This site poses a problem of mixed chemistry. The target, an Enterococcus HAD hydrolase (family IA, variant 3), offers a largely helical surface where valines, a leucine and a tyrosine lie among glutamines and charged residues. A binder has to cover the greasy parts without leaving polar groups stranded. Ours is a minibinder of 85 residues. Every structure and binding effect here is computed by a model, and none is measured.

Target: MFLSGEKEWKKMQVKAILFDMDGLIIDTERVYRDGWRVGADVNGETLPESFLAQTSGKSVQQTTALLEEILHDREKIFRIRQAREVYFLQELQAGRIPLKPYFLETIYYLKKQGYQTALVTSTAQERTRKIFDTYQLDPYFDVVVTGDLVQETKPNPAIYQLALAKLALSPNQGLVFEDSLTGARAAEAAEIPFILIPESPVGITEQQGDWQHALMEATDFQAALSWLRETKRIR

Starting binder: MLKMSDEEFKKLAEKDPDKILEMLKKMADSGDMDEDVYDKVLKRMIKAANNLPNKSRLEKFKLLLYLFDGLNEAYERYQRRKRRR

Predicted structure:
Amino acid sequence: MFLSGEKEWKKMQVKAILFDMDGLIIDTERVYRDGWRVGADVNGETLPESFLAQTSGKSVQQTTALLEEILHDREKIFRIRQAREVYFLQELQAGRIPLKPYFLETIYYLKKQGYQTALVTSTAQERTRKIFDTYQLDPYFDVVVTGDLVQETKPNPAIYQLALAKLALSPNQGLVFEDSLTGARAAEAAEIPFILIPESPVGITEQQGDWQHALMEATDFQAALSWLRETKRIR
Amino acid sequence: MLKMSDEEFKKLAEKDPDKILEMLKKMADSGDMDEDVYDKVLKRMIKAANNLPNKSRLEKFKLLLYLFDGLNEAYERYQRRKRRR
């Protein structure tokens, strides 16, 4: 039994790379927000920017509760959500949701070096399947863990813990890529080393908070991969 | 409907979308609207709407939404009939 803390987790033995999906490997969060706007508009509504700013990572129940306070019309909420989903599917089929820069190059390199790869997303299996079919992502991932497989979404560690269990690995054998503080908190709570690749700089390694498993904050996958190789944390 | 080519479906969706809604109701009534059929029809609708040559993006979206509402109505009709049997 280990009695020490920080020294043991910092002894990385990376065997698998665990990737978030939305906002990290694909530019879906922008499209979700646009879908809410368009969906509301065609239903005669304009949703507040305060709602749009907080939709990322929320469950159907949570967003429904917020919309109920705004609209007080459950049928209209249902119609807006349906329109949002149709908008997303339309944009996906049309090829207007790009993969993030350097993601394909990075995951290809990692697999060539023999690392296992997992996708770990709060998004449900059905939508994840549609994205995978669109970008032919199946050969890049050994394990896929979707949001419907756990009771509690990120920042709860459960989804990352499930990914490790499916890989038969301990936390120090994983390395997480995340784009959000919510996802970073899930990785931190699962005691998995992680790199944050946020849309805008947040200074995660300079914060005096309880970030014990944050390795670095990178501008993109290229910077992250270069850093990992230069520091010999991966091959 | 599923025997129709993608191009034939697209032309019908553009020219007479109400005919597609009629076909969906008939499929539901004949028991030909399970989840697999639903998914295949939805995929065809999205593809057809996205490939209309003389429509704005908003017009394509509104057509797709119209067809989607009809598909959901047909699916609910099918589920109601199946539950009673």

Swaps are always in the binder. Each trial alters the best design so far, initially the starting binder.

## Trial 1: positions 35, 39 and 68

Q: What is the predicted net effect of Glu35Trp + Asp39Tyr + Phe68Tyr on binding?

A: A large loss. On helix 3, Trp35 finds a new contact with target Glu126, and Tyr39 trades a like-charge encounter with Glu126 for packing on target Lys130. On helix 4, Tyr68 touches target Val86, as phenylalanine did. These harmless-looking contacts do not explain the loss.

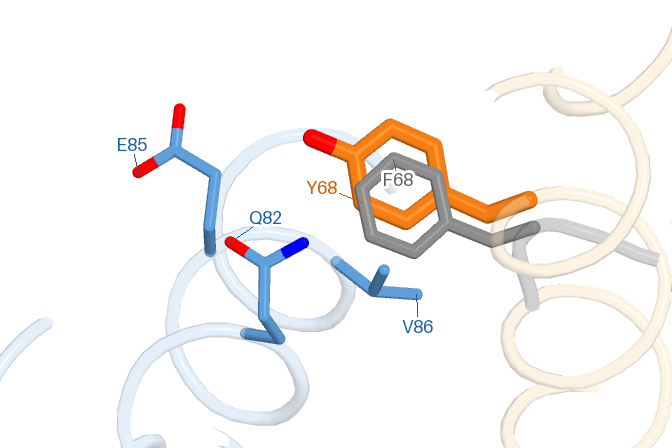
Phe68Tyr beside target Gln82, Glu85 and Val86, with the old side chain gray, the new one orange and target residues blue, as in every close-up. Throughout, dashed lines are the polar contacts of just the one model drawn; the text goes by what most predictions agree on, which may be fewer bonds.

## Trial 2: positions 57 and 68

Q: If the design acquires Arg57Gln + Phe68Tyr, which way is binding expected to move?

A: Sharply downward. Arg57, on helix 4, forms a salt bridge with target Glu91 and lies against target Arg96 despite their like charges. Neutral glutamine gives up the bridge and only grazes Arg96, while binder Asn50 loses its hydrogen bond to target Gln93. Tyr68 stays on Val86. The weakened polar network may be responsible.

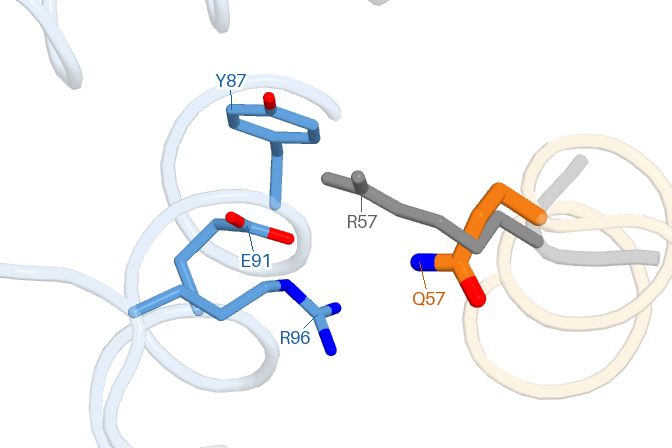
Arg57Gln with target Tyr87, Glu91 and Arg96.

## Trial 3: positions 39, 57 and 64

Q: Is predicted binding increased, decreased or unchanged by Asp39Tyr + Arg57Gln + Leu64Gly?

A: Greatly decreased, and the model cannot place the binder reliably. The swaps remove a negative charge near target Glu126, the partner of Glu91, and the helix 4 leucine resting on Val86 and Gln90. Their shares cannot be separated.

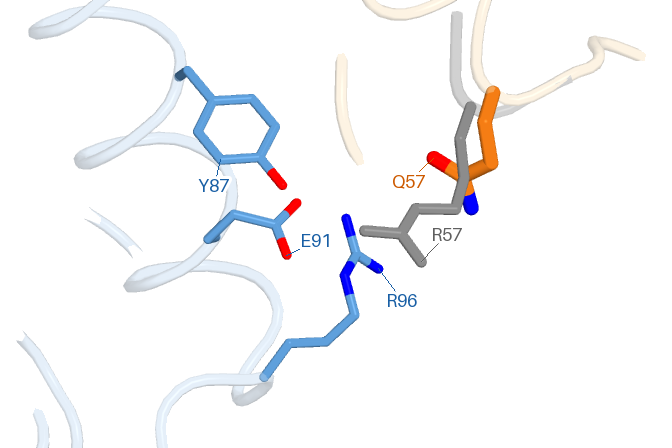
Arg57Gln laid onto the earlier design's pose, near target Tyr87, Glu91 and Arg96.

## Trial 4: positions 57 and 61

Q: Would the Arg57Glu + Phe61Tyr variant be expected to bind less well?

A: Yes, far less well, with no dependable pose. In the old arrangement, Glu57 would face the like charge of target Glu91. Phe61, on helix 4, covers target Val38, Val42, Ala83, Val86 and Tyr87, a greasy patch that may poorly accommodate an added hydroxyl.

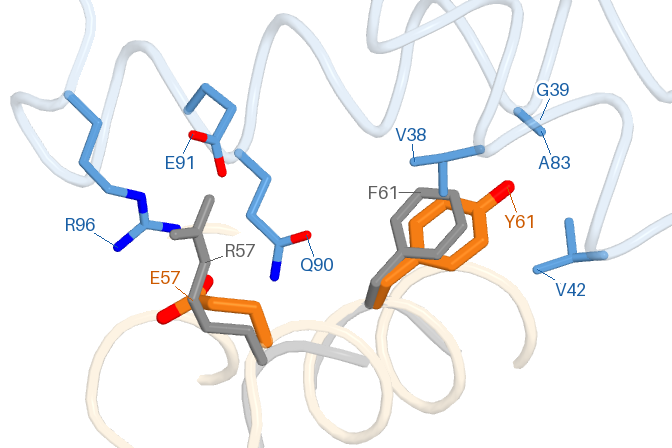
Arg57Glu + Phe61Tyr laid onto the earlier design's pose, with target residues including Val38, Val42, Glu91 and Arg96.

## Trial 5: positions 46, 57 and 61

Q: Does Ile46Lys + Arg57Met + Phe61Tyr hurt or help predicted binding?

A: It hurts badly, leaving the pose uncertain. Lysine brings a charge to where Ile46, on helix 3, packs against target Leu89 and Gln93. Methionine cannot form a salt bridge with Glu91, and Tyr61 again adds a hydroxyl. Any of these could contribute.

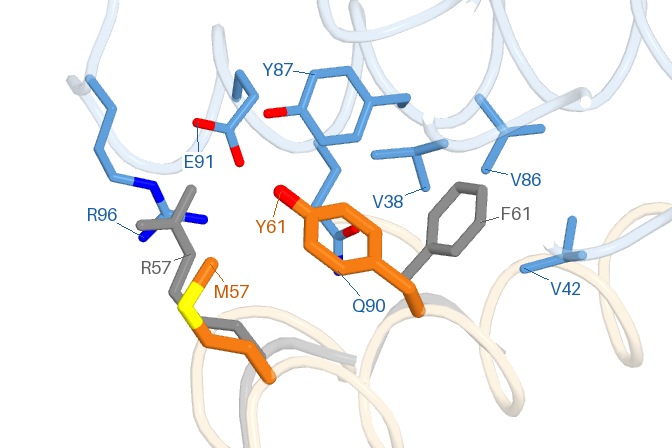
Arg57Met + Phe61Tyr laid onto the earlier design's pose, with target residues including Val38, Val86, Tyr87 and Glu91.

## Trial 6: positions 42 and 46

Q: What net effect on binding is predicted for Leu42Gln + Ile46Val?

A: Essentially none. Binder Leu42, on helix 3, only brushes target Leu89, whereas glutamine packs against it and hydrogen-bonds to Lys130. Val46 keeps isoleucine's contacts with Leu89 and Gln93, suggesting that a smaller branched hydrocarbon can serve here. Neither swap is kept.

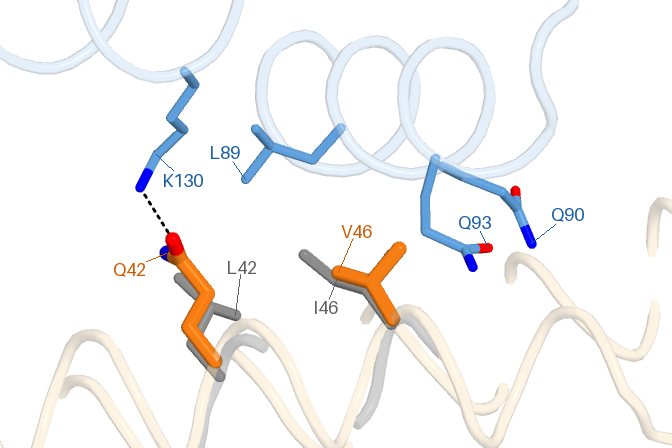
Leu42Gln + Ile46Val with target Leu89, Gln90, Gln93 and Lys130.

## Trial 7: positions 47 and 61

Q: Suppose the design takes on Lys47Met + Phe61Leu: where does modelled binding go?

A: It stays about flat. Met47, on helix 3, skims target Gln93 as lysine did. Leu61 retains only Val38 and Tyr87 of phenylalanine's partners, so the ring seems dispensable. Binder Arg57 loses its salt bridge with target Glu91 but packs on Tyr87, so that bridge alone may not explain the earlier losses.

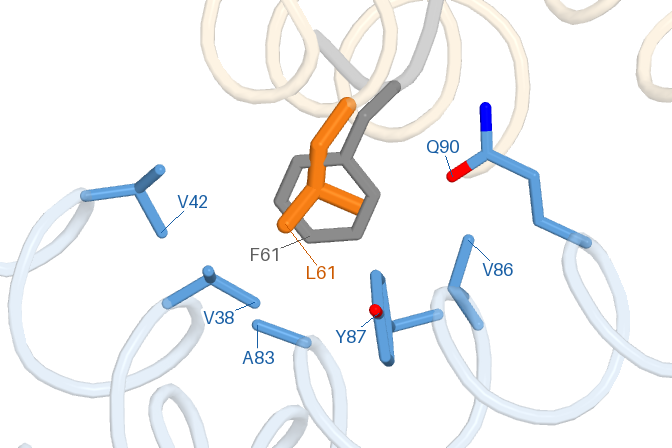
Phe61Leu with target Val38, Val42, Ala83, Val86, Tyr87 and Gln90.

## Trial 8: positions 61 and 64

Q: Does Phe61Val + Leu64Gly leave computed binding increased, decreased or unchanged?

A: Increased, making this the best design so far. Val61 holds on to target Val38 and Tyr87, while Gly64 nearly abandons Val86 and Gln90. Meanwhile binder Ile46 and Asn50 gain packing on Gln90, and Lys47 on Gln93, although Asn50 loses a hydrogen bond to Gln90. Less bulk on helix 4 may let helix 3 settle closer.

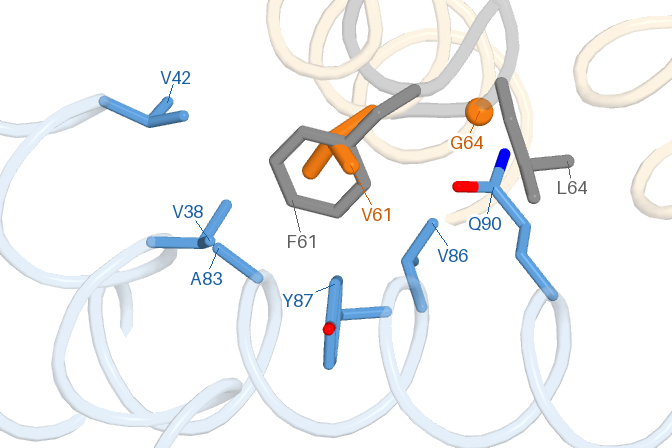
Phe61Val + Leu64Gly with target Val38, Val42, Ala83, Val86, Tyr87 and Gln90.

## Trial 9: positions 46 and 57

Q: Is the Ile46Asn + Arg57Met variant predicted to bind less well than the best design so far?

A: Yes, much less well, and its placement is unreliable. Polar asparagine replaces a hydrocarbon lying on target Leu89, Gln90 and Gln93. Methionine replaces the arginine that now touches Tyr87 as well as pairing with Glu91. Either mismatch might unseat the binder.

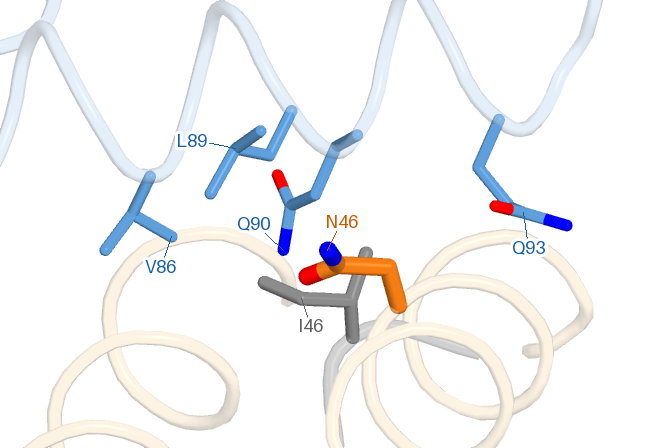
Ile46Asn with target Val86, Leu89, Gln90 and Gln93.

## Trial 10: positions 51, 58 and 60

Q: Is Asn51Gly + Leu58Val + Lys60Thr expected to hurt or help binding?

A: It hurts. Gly51, in a loop, loses a faint contact with target Gln93. On helix 4, Val58 still packs on Asp41, and Thr60 hydrogen-bonds to Gln90, as lysine's backbone did. The contacts reveal little, though valine and threonine generally suit helices less well than the residues they replace.

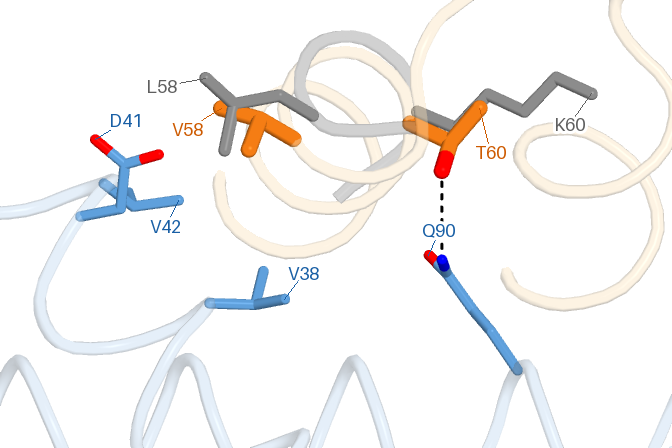
Leu58Val + Lys60Thr with target Val38, Asp41, Val42 and Gln90.

## Trial 11: positions 49, 61 and 68

Q: On balance, what does Ala49Ser + Val61Thr + Phe68Trp do to predicted binding?

A: It brings a net loss. Ser49, on helix 3, turns a marginal contact with target Gln90 into a hydrogen bond. Thr61 also bonds to Gln90 and trades Tyr87 for Val86, while Trp68 spreads from Val86 onto Gln82 and Glu85. The added contacts do not pay, perhaps because threonine puts a hydroxyl on the greasy patch.

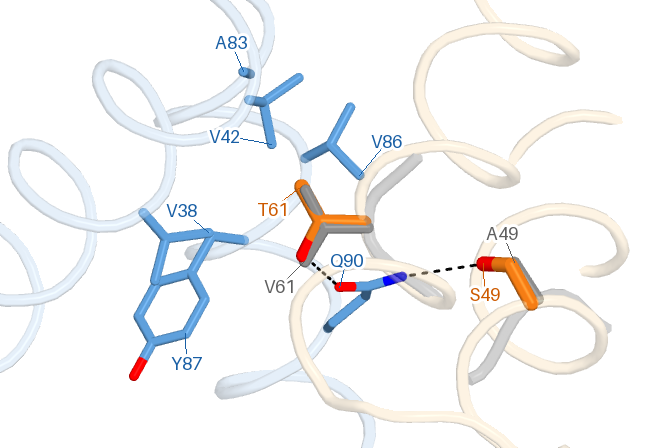
Ala49Ser + Val61Thr with target residues including Val38, Val86, Tyr87 and Gln90.

## Trial 12: positions 51 and 68

Q: With Asn51Ala + Phe68Val in place, which direction would predicted binding take?

A: Probably neither, as it stays about level. Ala51 gives up a glancing contact with target Gln93, and Val68 still reaches Val86. Binder Asn50 and Arg57 gain hydrogen bonds to Gln90 and Tyr87, respectively. Position 68 apparently can manage without a ring.

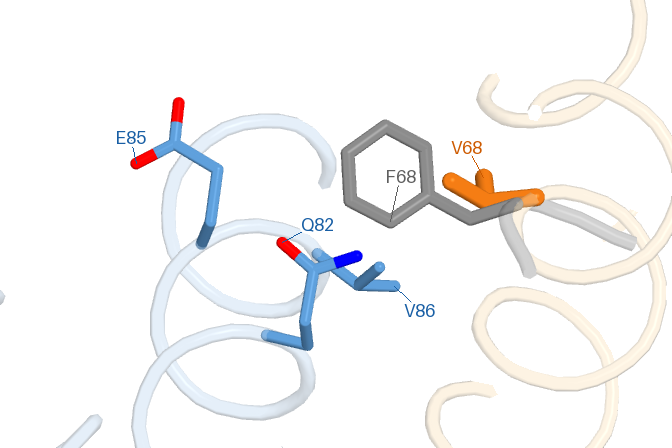
Phe68Val with target Gln82, Glu85 and Val86.

## Trial 13: positions 42 and 50

Q: Does the model rate binding as increased, decreased or unchanged after Leu42Ala + Asn50Arg?

A: Steeply decreased, with no trustworthy pose. Alanine trims the side chain now resting on target Leu89. Asn50, on helix 3, hydrogen-bonds to the backbone of Gln90 and to Gln93, and a long, charged arginine probably cannot reproduce that short-range geometry.

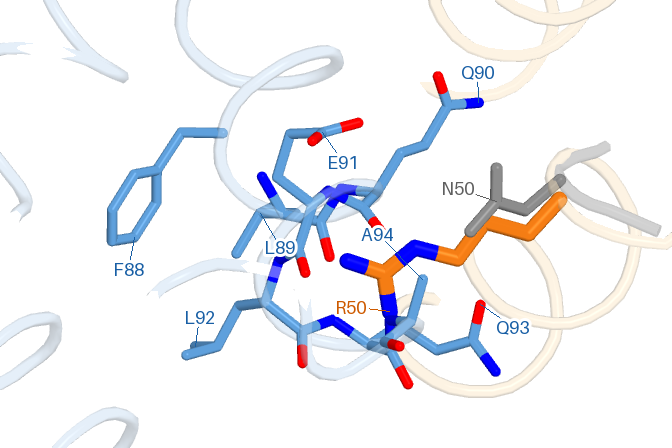
Asn50Arg laid onto the earlier design's pose, beside target Phe88 through Ala94.

## Trial 14: positions 49 and 68

Q: Should we expect the Ala49Thr + Phe68Tyr variant to bind less well?

A: No, it is predicted to bind better, and becomes the best design so far. Thr49 supplies a hydrogen bond to target Gln90 that alanine could not, and binder Arg57 gains one too. Tyr68 extends from Val86 to Glu85, a polar neighbor that may suit its hydroxyl. Phe68Tyr also appears in two heavy losses, so its accompanying swaps seem to matter.

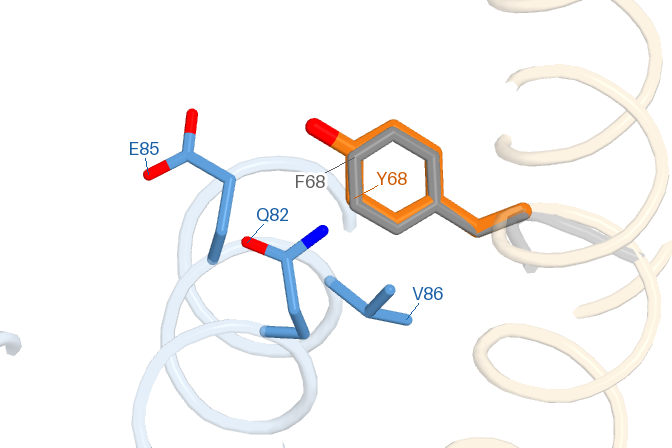
Phe68Tyr with target Gln82, Glu85 and Val86.

## Trial 15: positions 14 and 58

Q: In the model, does Glu14Asn + Leu58Lys help or hurt binding?

A: Neither, to any real degree. Position 14, on helix 1, has no lasting target contact either way. Lys58 preserves leucine's packing on target Asp41 and Val42 and adds a salt bridge with Asp41. The cost of stripping water from those charges may cancel the benefit.

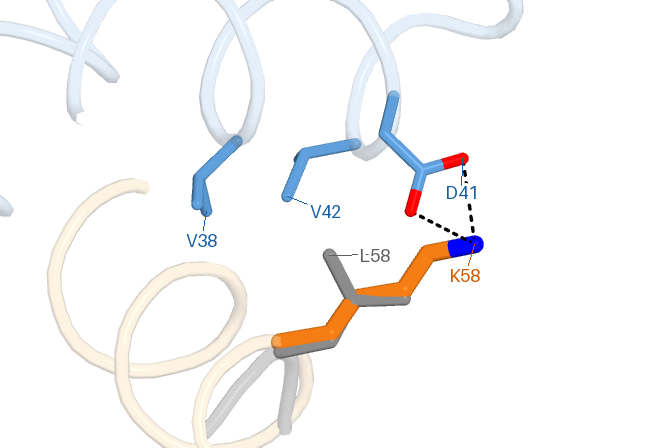
Leu58Lys with target Val38, Asp41 and Val42.

## Trial 16: positions 39, 43 and 69

Q: What is the net change in computed binding with Asp39Tyr + Lys43Ser + Asp69Val?

A: A gain, and all three swaps enter the best design so far. Tyr39 packs on target Glu126, where aspartate set like charges together. Ser43, on helix 3, just reaches Lys130, and position 69, on helix 4, shifts a faint contact from Arg79 to Gln82. Binder Ile46 adds packing on Val86 and Tyr68 on Gln82, while Asn50 bonds to Arg96. Relieved repulsion is plausible, but Asp39Tyr does not rescue trials 1 or 3.

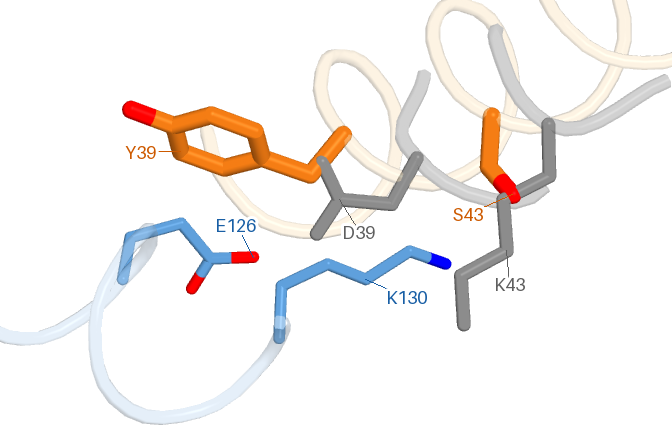
Asp39Tyr + Lys43Ser with target Glu126 and Lys130.

## Trial 17: positions 49, 50 and 57

Q: Were the design to gain Thr49Val + Asn50Met + Arg57Asp, which way would predicted binding move?

A: Far downward, and no convincing pose emerges. Valine and methionine lack the polar groups that bond to target Gln90 and, from position 50, to Gln93 and Arg96. Aspartate reverses the charge facing Glu91. Together they probably dismantle the polar network.

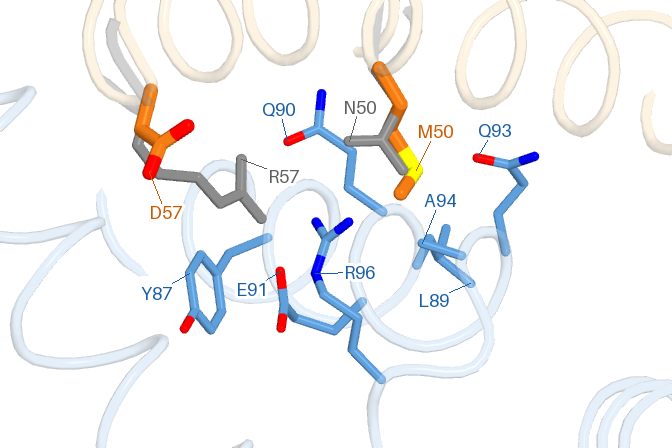
Asn50Met + Arg57Asp laid onto the earlier design's pose, with target residues including Gln90, Glu91, Gln93 and Arg96.

## Trial 18: positions 61 and 65

Q: Is expected binding increased, decreased or unchanged with Val61Ala + Leu65Glu?

A: Decreased by a wide margin. Valine packs on target Val38, Val42 and Tyr87, whereas alanine merely grazes the two valines and Gln90. Leu65, on helix 4, covers Gln82 and Ala83, and its replacement keeps Ala83 while gaining a salt bridge with Arg79 and a hydrogen bond to Asn43. These new bonds apparently cannot repay the lost hydrophobic cover.

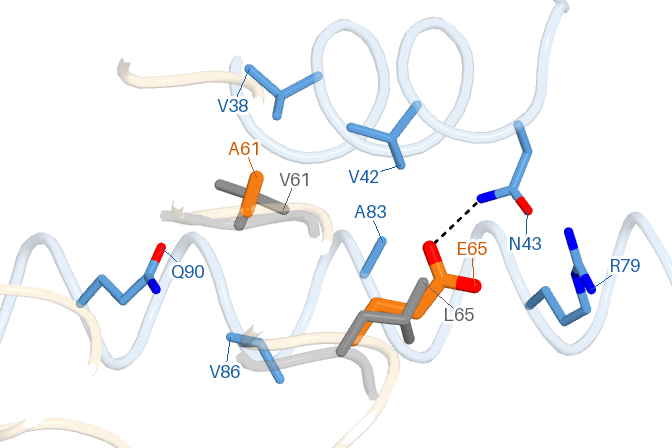
Val61Ala + Leu65Glu with target residues including Val38, Val42, Asn43, Arg79 and Ala83.

## What this target wants

The overall best design comes from trial 16 and carries Asp39Tyr + Lys43Ser + Ala49Thr + Phe61Val + Leu64Gly + Phe68Tyr + Asp69Val. It is predicted to bind far better than the starting binder, with a confidently modelled interface.

Final binder: MLKMSDEEFKKLAEKDPDKILEMLKKMADSGDMDEDVYYKVLSRMIKATNNLPNKSRLEKVKLGLYLYVGLNEAYERYQRRKRRR

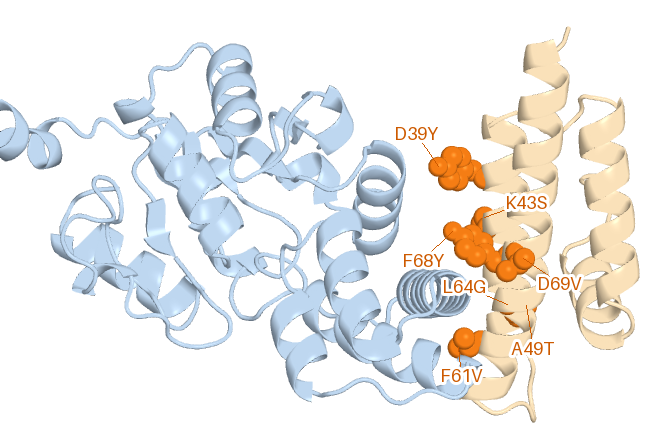
The final complex, with the target pale blue, the binder pale orange and side chains that differ from the start as orange spheres.

The predictions favor a polar cluster around target Gln90, Glu91 and Gln93, served by binder Thr49, Asn50 and Arg57. Every variant replacing Asn50 or Arg57 fares far worse, although each carries other swaps too.

Around that cluster they favor modest hydrocarbon side chains: isoleucine or valine at binder position 46 over target Leu89, valine at 61 over Val38, Val42 and Tyr87, paired with glycine at 64, and leucine at 65 over Ala83. At the edges, the favored design sets Tyr39 against target Glu126 and Tyr68 against Gln82, Glu85 and Val86.

They argue against polar or charged groups at binder positions 46, 61 and 65, shrinking 61 to alanine, and acids facing target Glu91, though all these lessons come from combined swaps. An extra hydrogen bond or salt bridge is no guarantee of better predicted binding.